# Side-chain requirements at a Roadblock/LC7 binding surface

A surface that mixes exposed hydrophobic groups with clustered carboxylates poses a chemical problem: a binder must cover the former while leaving the latter either solvated or paired. The site considered here, on a Roadblock/LC7 domain-containing protein from an Anaerolineae bacterium, is of this kind, and the binder is a helical miniprotein of 89 residues. All structures and binding outcomes described here come from computation, not measurement.

Target sequence: MTTKKRSERLADALVELLRESSDIDGAAIVGVDGLVYSANVPQKALDEEMVGATSAAILGLSKRSVGQLKRGDFKQALIQGDDGNIIVTSLNEETLLIGLTPNDVNLGMAFAETRNMIATLTAIL

Starting binder: SPAERDDAAFAEIKAGLGALKERERREKVSRAESLAVLRDLLARIRALPHASDATAKDLLRNALALSVARNEGMTDEQYEEQHERYYGP

In silico complex, binder last:
Amino acid sequence: MTTKKRSERLADALVELLRESSDIDGAAIVGVDGLVYSANVPQKALDEEMVGATSAAILGLSKRSVGQLKRGDFKQALIQGDDGNIIVTSLNEETLLIGLTPNDVNLGMAFAETRNMIATLTAIL
Amino acid sequence: SPAERDDAAFAEIKAGLGALKERERREKVSRAESLAVLRDLLARIRALPHASDATAKDLLRNALALSVARNEGMTDEQYEEQHERYYGP
């Protein structure tokens, strides 16, 4: 039976991602305009509205960049900071998956974990 | 101080956006209602010249502007389809 709302299924998927991953410690499903549809960001210093707004800015530049340099449509971006990383992944034309990592993670694994979630999340959306 | 007033208002704007999204998780919100809220939040954030964190203000303002423009470009039916995609059964 599929009595769960999509919002609940999206939230459950993010709980599972954070539980299964040793590399991702925050995640959000965000519209391309920056509005947050679901978030699991346990770090109290962060607020999900700013995660969403920041992600839209990253998408805007990244989308224009890949288009301008003839690399096609945006798929994924990594932003590395001194205290962790942001992975922005396209789920579809309207939706992003945002992954946050601490320092010193296996970036290849973090990329793979976010990409593995694409099928799960697009099946809900 | 002007910065303290603007920072309090910025926090209220963020809370207002969160409340809209939480309401959308619980119930249908019409395109007209959502757009009215987003337009109000956008107008309020544009009136904060003294916010302490100008980068945070600019990021949220741009996201609100994108969301207003996107909602203005939708029909009510397209907006309902979007709501169903993220919040429906």

In the starting model, binder helix 1 runs past the target's acidic D47, E48 and E49. Helix 3 covers target M50 and A53 and reaches D33, while helix 4 and the tail meet target Y37, T95, L125 and the N-terminal segment around R6. Each candidate is compared with its parent, the best design up to that point. Substitutions are always in the binder, and target residues are identified as such.

## The binder's tail and the target's N-terminal segment

L60→F + Y86→F + G88→P is a far poorer predicted binder than the starting design. In the parent, L60 grazes target E49, M50 and A53, Y86 hydrogen-bonds to target T95, and G88 pairs its backbone with that of target R6. Phenylalanine lacks tyrosine's hydroxyl and proline lacks an amide hydrogen, so both bonds may be at risk. The candidate cannot be placed reliably on the target, however, and the cause remains open.

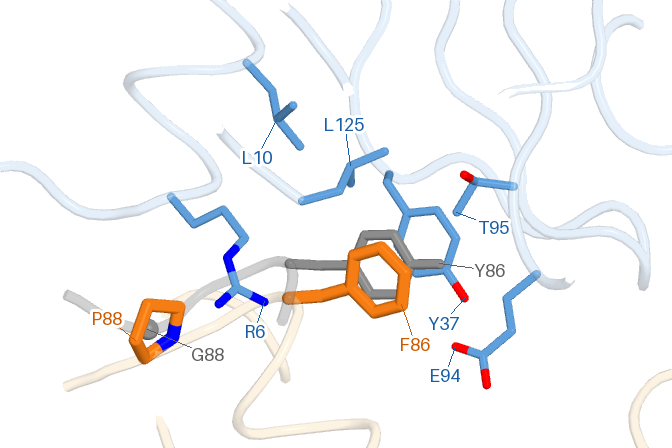
Y86→F and G88→P near target R6, Y37 and T95, with old side chains in gray, new ones in orange and target residues in blue. In every panel, a dashed line is a polar contact in that particular model; a bond that most other predictions lack is treated as absent in the text.

Predicted affinity decreases with R25→M + Y86→K. Methionine gives up the arginine's salt bridge to target E48 and its hydrogen bond to the target Y37 backbone, making only a main-chain bond to target K5. K86 still lies against target Y37 but loses target S7, T95 and L125. Either loss could account for the result.

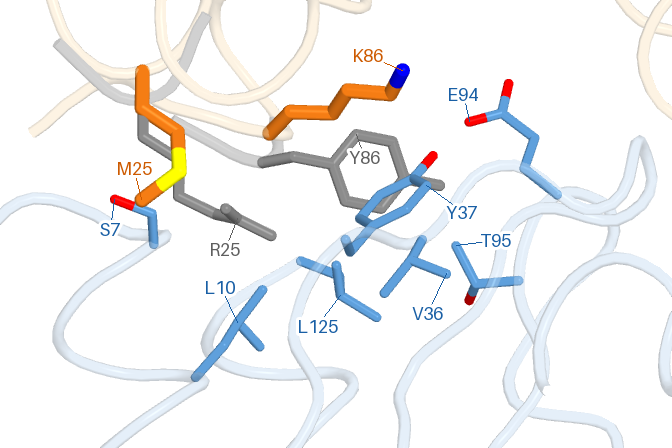
R25→M and Y86→K among target S7, Y37, T95 and L125.

R26→Q scores above the parent and is carried forward. Both residues only brush target K5, and no contact is gained, so the contacts offer little explanation. Removing a positive charge near that lysine may relieve some repulsion.

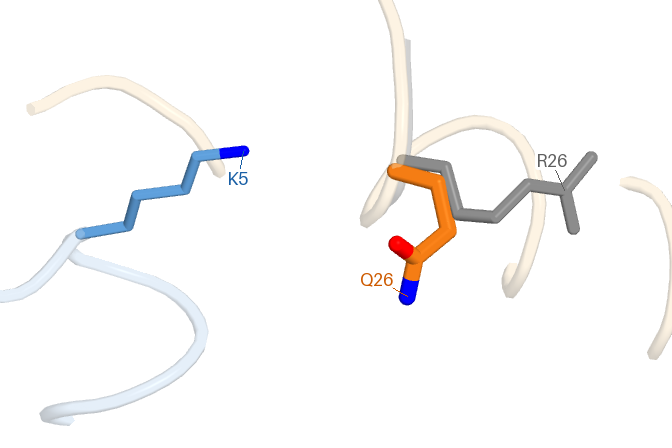
R26→Q beside target K5.

## The target's L35–Y37 segment and the M50 patch

E24→L + Q82→W is predicted to be advantageous, and this candidate becomes the parent. Position 24 has no persistent target contact in either form. Where Q82 scarcely reached target Y37, the tryptophan rests on target L35 and Y37 and hydrogen-bonds to the latter. An indole suits such a patch, offering a broad nonpolar face and a donor, although its contribution is not separated from that of L24.

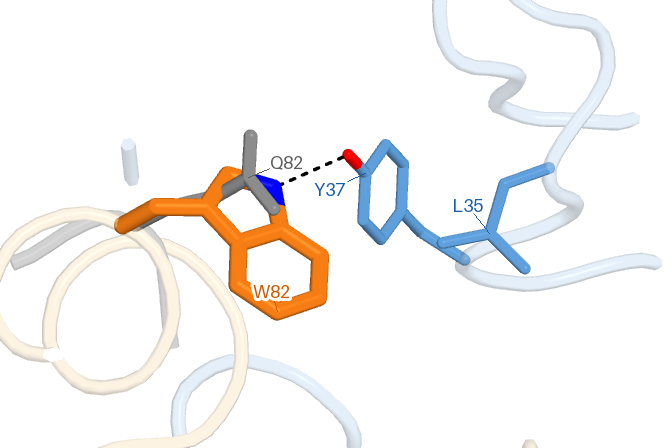
Q82→W with target L35 and Y37.

With K21→Q + N71→F + P89→V, predicted affinity increases, and all three substitutions are retained. K21 formed salt bridges with target E48 and E49; glutamine instead hydrogen-bonds to target E48 and the V36 backbone while lying against target L35 and V36. F71 comes into marginal contact with target L35, and V89 adds packing against target T3 while keeping the backbone bond to target R6. G18 and R25 also gain hydrogen bonds, so the benefit has several possible sources.

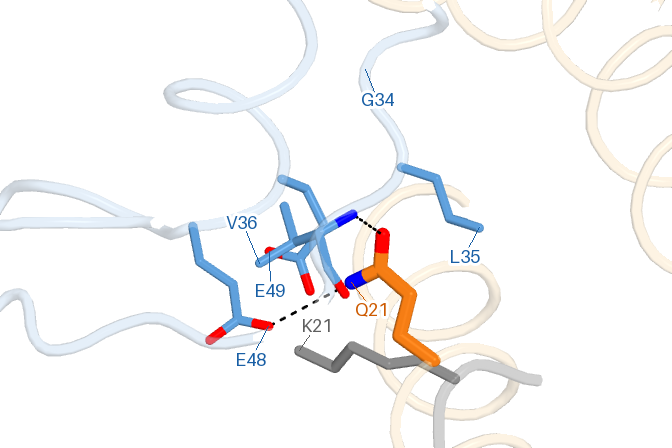
K21→Q among target L35, V36, E48 and E49.

L59→V is predicted to be tolerated, without a gain, and the parent is kept. Valine preserves the contact with target M50 and adds one with target A53, suggesting that a smaller aliphatic group serves this patch about equally well.

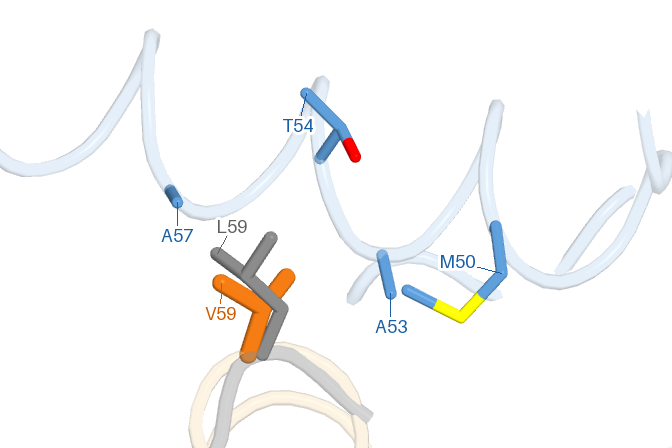
L59→V facing target M50, A53, T54 and A57.

L59→M + L60→K + W82→R scores far below the parent. M59 no longer sits against target M50, and K60 brings a charge to the edge of that patch without forming a salt bridge. R82 keeps both packing and a hydrogen bond with target Y37 but leaves target L35. Poorer nonpolar coverage in two places is a plausible cause.

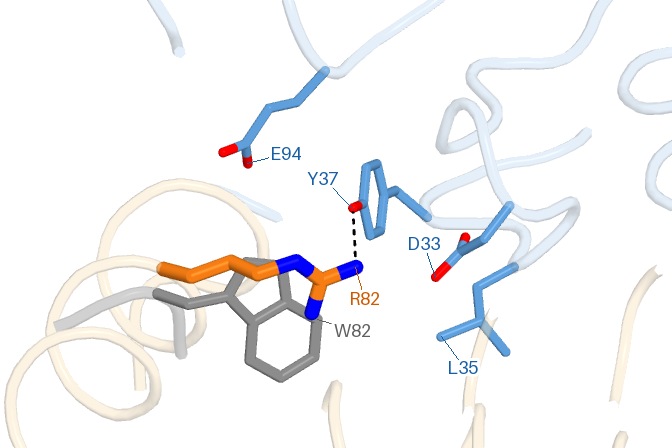
W82→R near target D33, L35, Y37 and E94.

R25→Y + Y86→I + Y87→D is predicted to be severely damaging. Y25 retains the bonds to the backbone of target V36 and Y37 but cannot replace the salt bridge with target E48. I86 keeps only target Y37, losing L125 and the hydrogen bonds to E94 and T95, while D87 abandons the packing that Y87 made against target Y37. The combined losses probably loosen both helices 1 and 4.

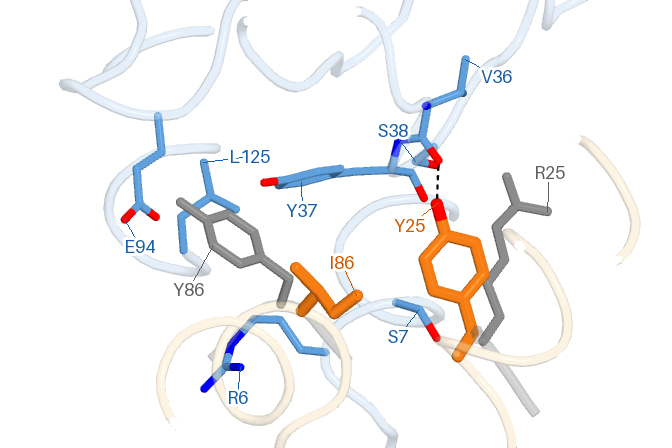
R25→Y and Y86→I with target V36, Y37, E94 and L125.

## Around the target's D47–E49 acidic cluster

Q21→S scores about level with the parent and is not adopted. Serine loses the hydrogen bonds to target V36 and E48 and only skims target L35 and V36. The glutamine's contacts, however well formed they look, thus appear dispensable.

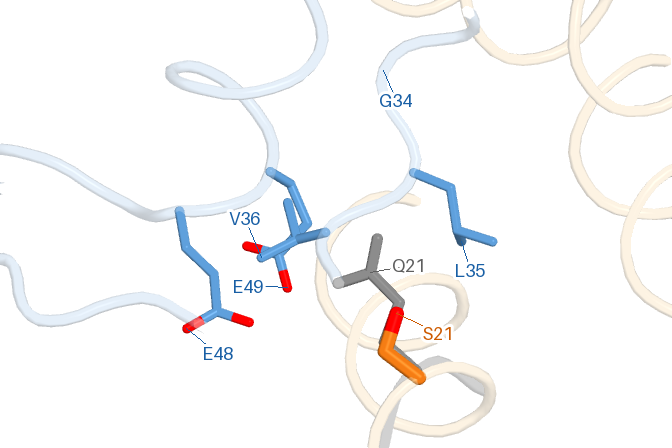
Q21→S opposite target L35, V36 and E48.

Predicted affinity decreases sharply with L24→E + L60→Y. The reversion at position 24 removes only a glancing contact with target L35. Y60 engages the target more than leucine did, packing against its E49 and M50 and hydrogen-bonding to its D47 and the M50 backbone. Meanwhile K14 loses target D47 and M50, and G18 loses its bond to target E49. The larger ring may therefore make its contacts at the expense of helix 1.

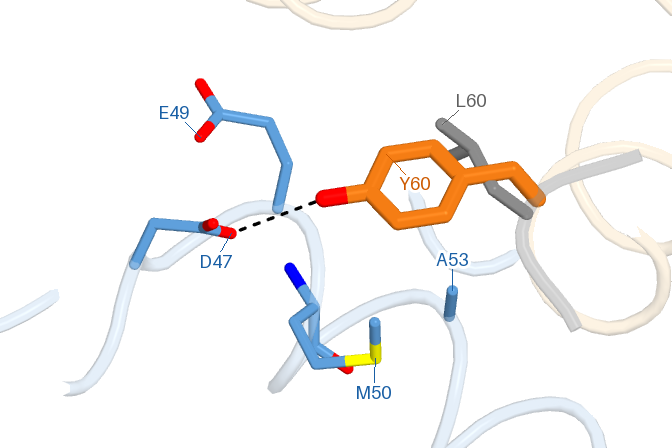
L60→Y among target D47, E49, M50 and A53.

G18→Y gives a poorer predicted binder. The ring lies on target E48 and E49, but the glycine's backbone bond to target E49 disappears, and the distant V89 loses target T3 and R6. A bulky group at this close approach may shift how the binder sits.

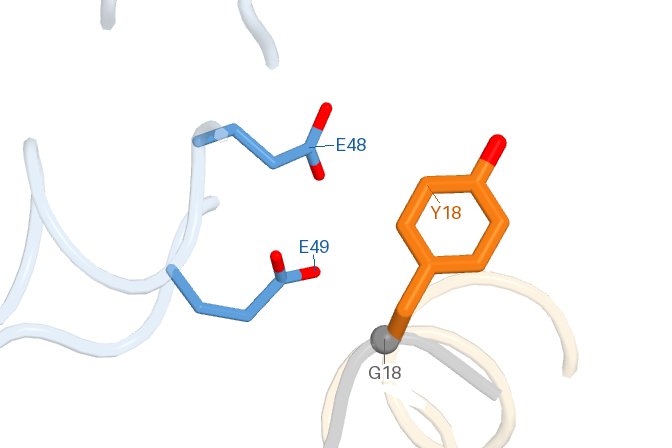
G18→Y beside target E48 and E49.

## Helix 4 and the K14 edge of the binder

K14→H + Y86→L scores below the parent. Histidine replaces the salt bridge to target D47 and the packing against target M50 with hydrogen bonds and packing at target D47 and E49. L86, like lysine and isoleucine before it, retains only target Y37. This pattern suggests that tyrosine's reach and hydroxyl matter, though the lost ion pair could also contribute.

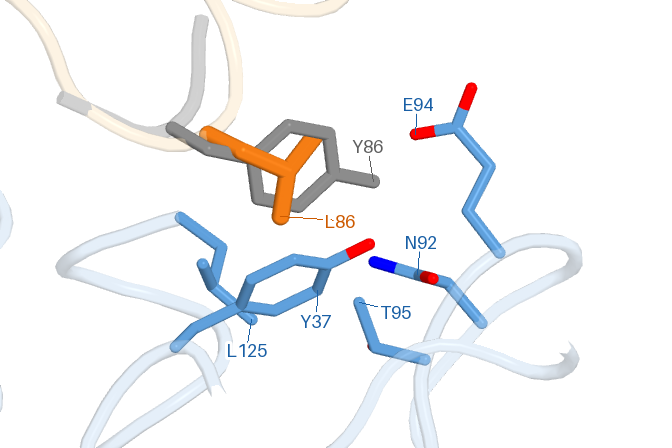
Y86→L near target Y37, E94, T95 and L125.

Predicted affinity is essentially unchanged by E84→D, and the parent stands. Both residues bond to target R6 through the main chain, which is presumably indifferent to a shorter side chain.

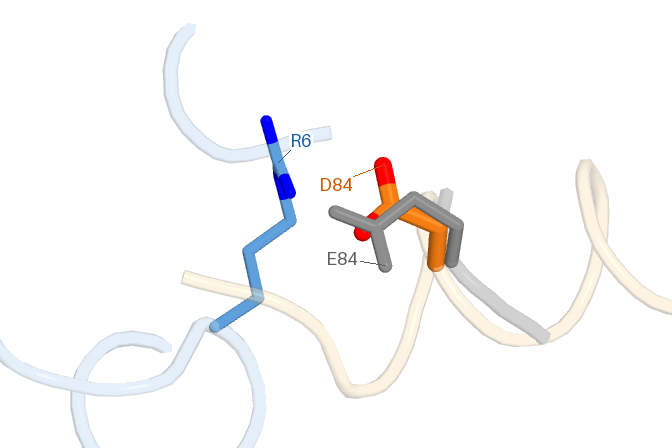
E84→D next to target R6.

K14→Y + L66→S is predicted to be damaging. Tyrosine spreads over target D47, E49 and M50 but forfeits the lysine's salt bridge, while serine remains against target D33 with less nonpolar surface than leucine. A preference for positive charge would fit both replacements of K14, although neither occurs alone.

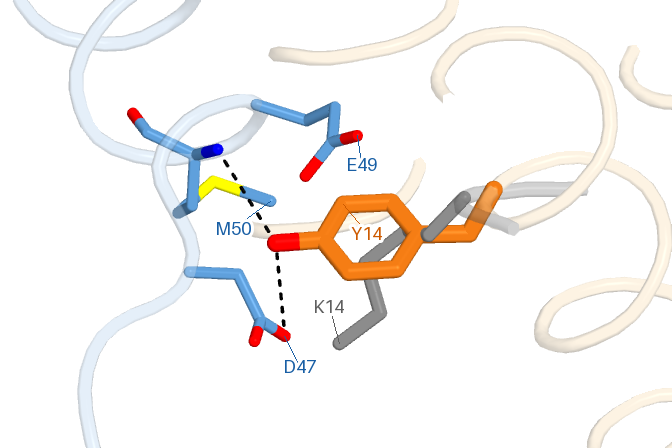
K14→Y with target D47, E49 and M50.

## Polar contacts at target K5, D33, E48 and E49

Q26→N + S67→D + Y87→L is a poorer predicted binder than the parent. N26 still hydrogen-bonds to target K5, and L87 keeps target Y37 while adding contacts with target S7. At position 67, a hydrogen bond to target D33 gives way to two carboxylates in close proximity. Their repulsion is the most evident liability, but is not isolated here.

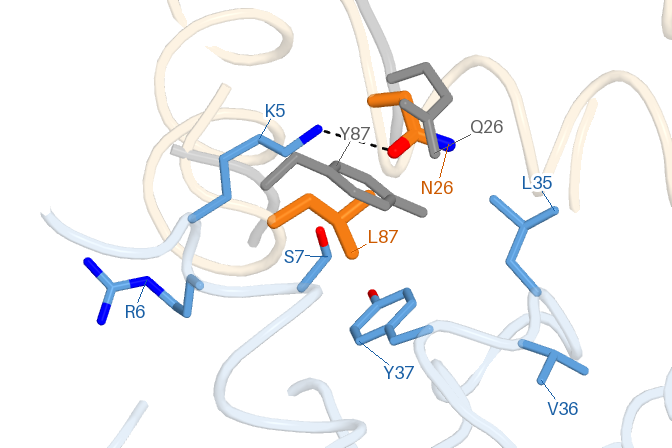
Y87→L and Q26→N near target K5, S7 and Y37.

A large decrease in predicted affinity follows Q21→R + R70→K + G88→A. R21 forms salt bridges with target E48 and E49, while R25 loses its own to target E48. K70 holds target D33 but not the arginine's other partners, target E94 and Y37. A88 touches target R6 without the glycine's backbone pairing. Three polar networks change at once, and each may share in the cost.

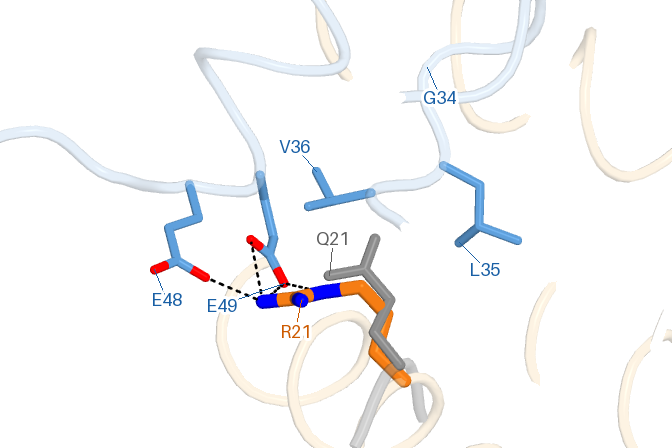
Q21→R among target L35, V36, E48 and E49.

Q26→E + A51→V + S67→A is predicted to be tolerated, scoring about the same as the parent without replacing it. E26 loses the backbone bond to target K5, and position 51 has no lasting target contact before or after. Alanine rests against target D33 where serine hydrogen-bonded to it. Unless the effects offset one another, neither bond seems to contribute much.

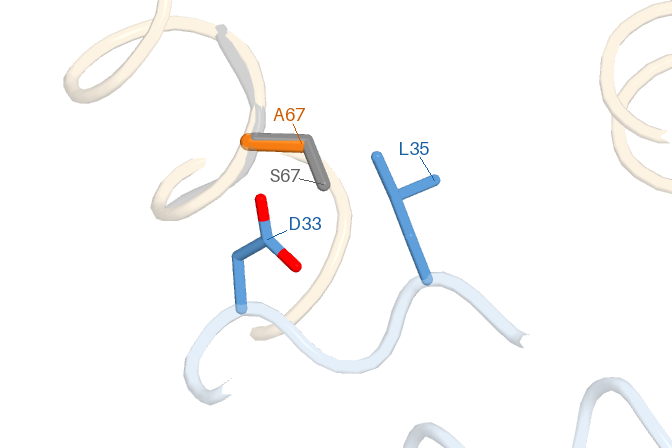
S67→A beside target D33 and L35.

L60→D + E84→Y scores far below the parent. Y84 maintains the backbone bond to target R6, whereas D60 puts a negative charge close to target E49. As with Y60, K14 loses target M50 and G18 loses target E49. Repulsion at position 60 is the likelier explanation, though an effect of Y84 cannot be excluded.

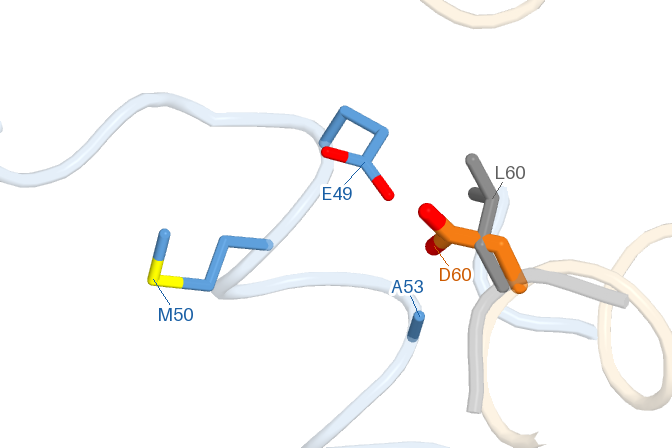
L60→D facing target E49, M50 and A53.

The reversion Q21→K decreases predicted affinity. Lysine regains its salt bridges to target E48 and E49, but R25 loses its bonds to target E48 and V36, and G18 loses its bond to target E49. Since serine is tolerated and the R21 candidate also loses the R25 salt bridge, glutamine's advantage may lie chiefly in not competing with R25 for the same carboxylate.

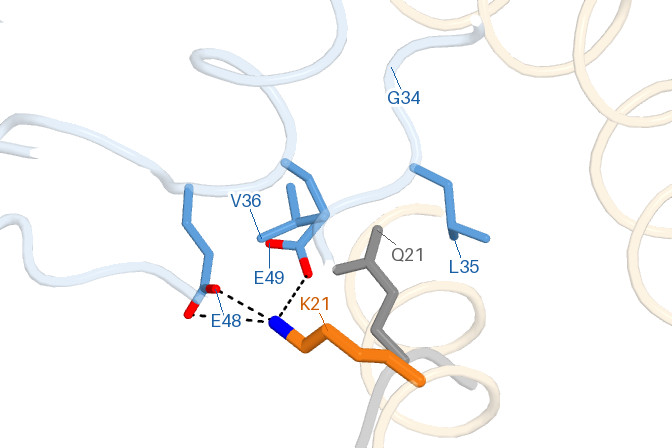
Q21→K opposite target V36, E48 and E49.

## The interface as a whole

The best design carries K21→Q + E24→L + R26→Q + N71→F + Q82→W + P89→V. It is a far better predicted binder than the start, and its interface is modelled with confidence.

Final binder: SPAERDDAAFAEIKAGLGALQERLRQEKVSRAESLAVLRDLLARIRALPHASDATAKDLLRNALALSVARFEGMTDEQYEEWHERYYGV

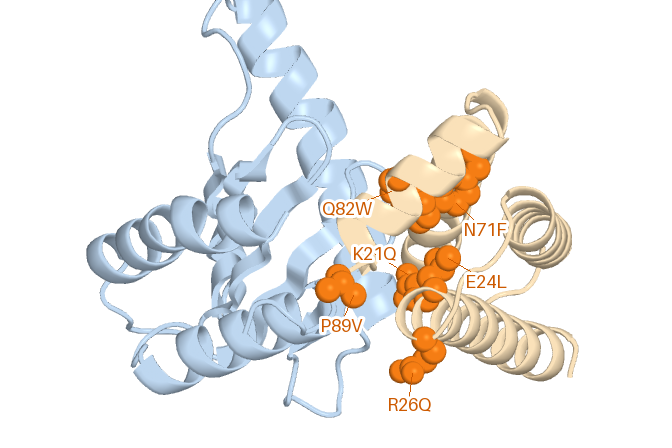
The final complex, with the target in pale blue, the binder in pale orange and side chains that differ from the start as orange spheres.

Along helix 1, the predictions favor selective charge pairing: lysine at 14 for target D47 and arginine at 25 for target E48 and the V36–Y37 backbone. Single substitutions support a neutral polar residue at 21, glycine over a bulky ring at 18, and glutamine over arginine at 26, near target K5.

On helix 4, they favor aromatic side chains around target Y37, with W82 also covering target L35 and Y86 reaching target L125, E94 and T95. The tail's backbone bonds to target R6, and glycine appears the safest choice at 88. Helix 3 is best served by leucine or valine at 59 against target M50, a small neutral residue at 67, and arginine at 70 spanning target D33 and E94. Leucine is also favored at 60 despite its slight contact, since every candidate with an aromatic or charged residue there scores far below its parent. Apart from position 59, these preferences, like those at 14 and 25, rest on combined substitutions and are less certain.

The predictions argue against acidic side chains close to target D33 or E49, a cation at 21 that competes with R25, and added bulk at 18 or 60 that gains local contacts while displacing those already in place.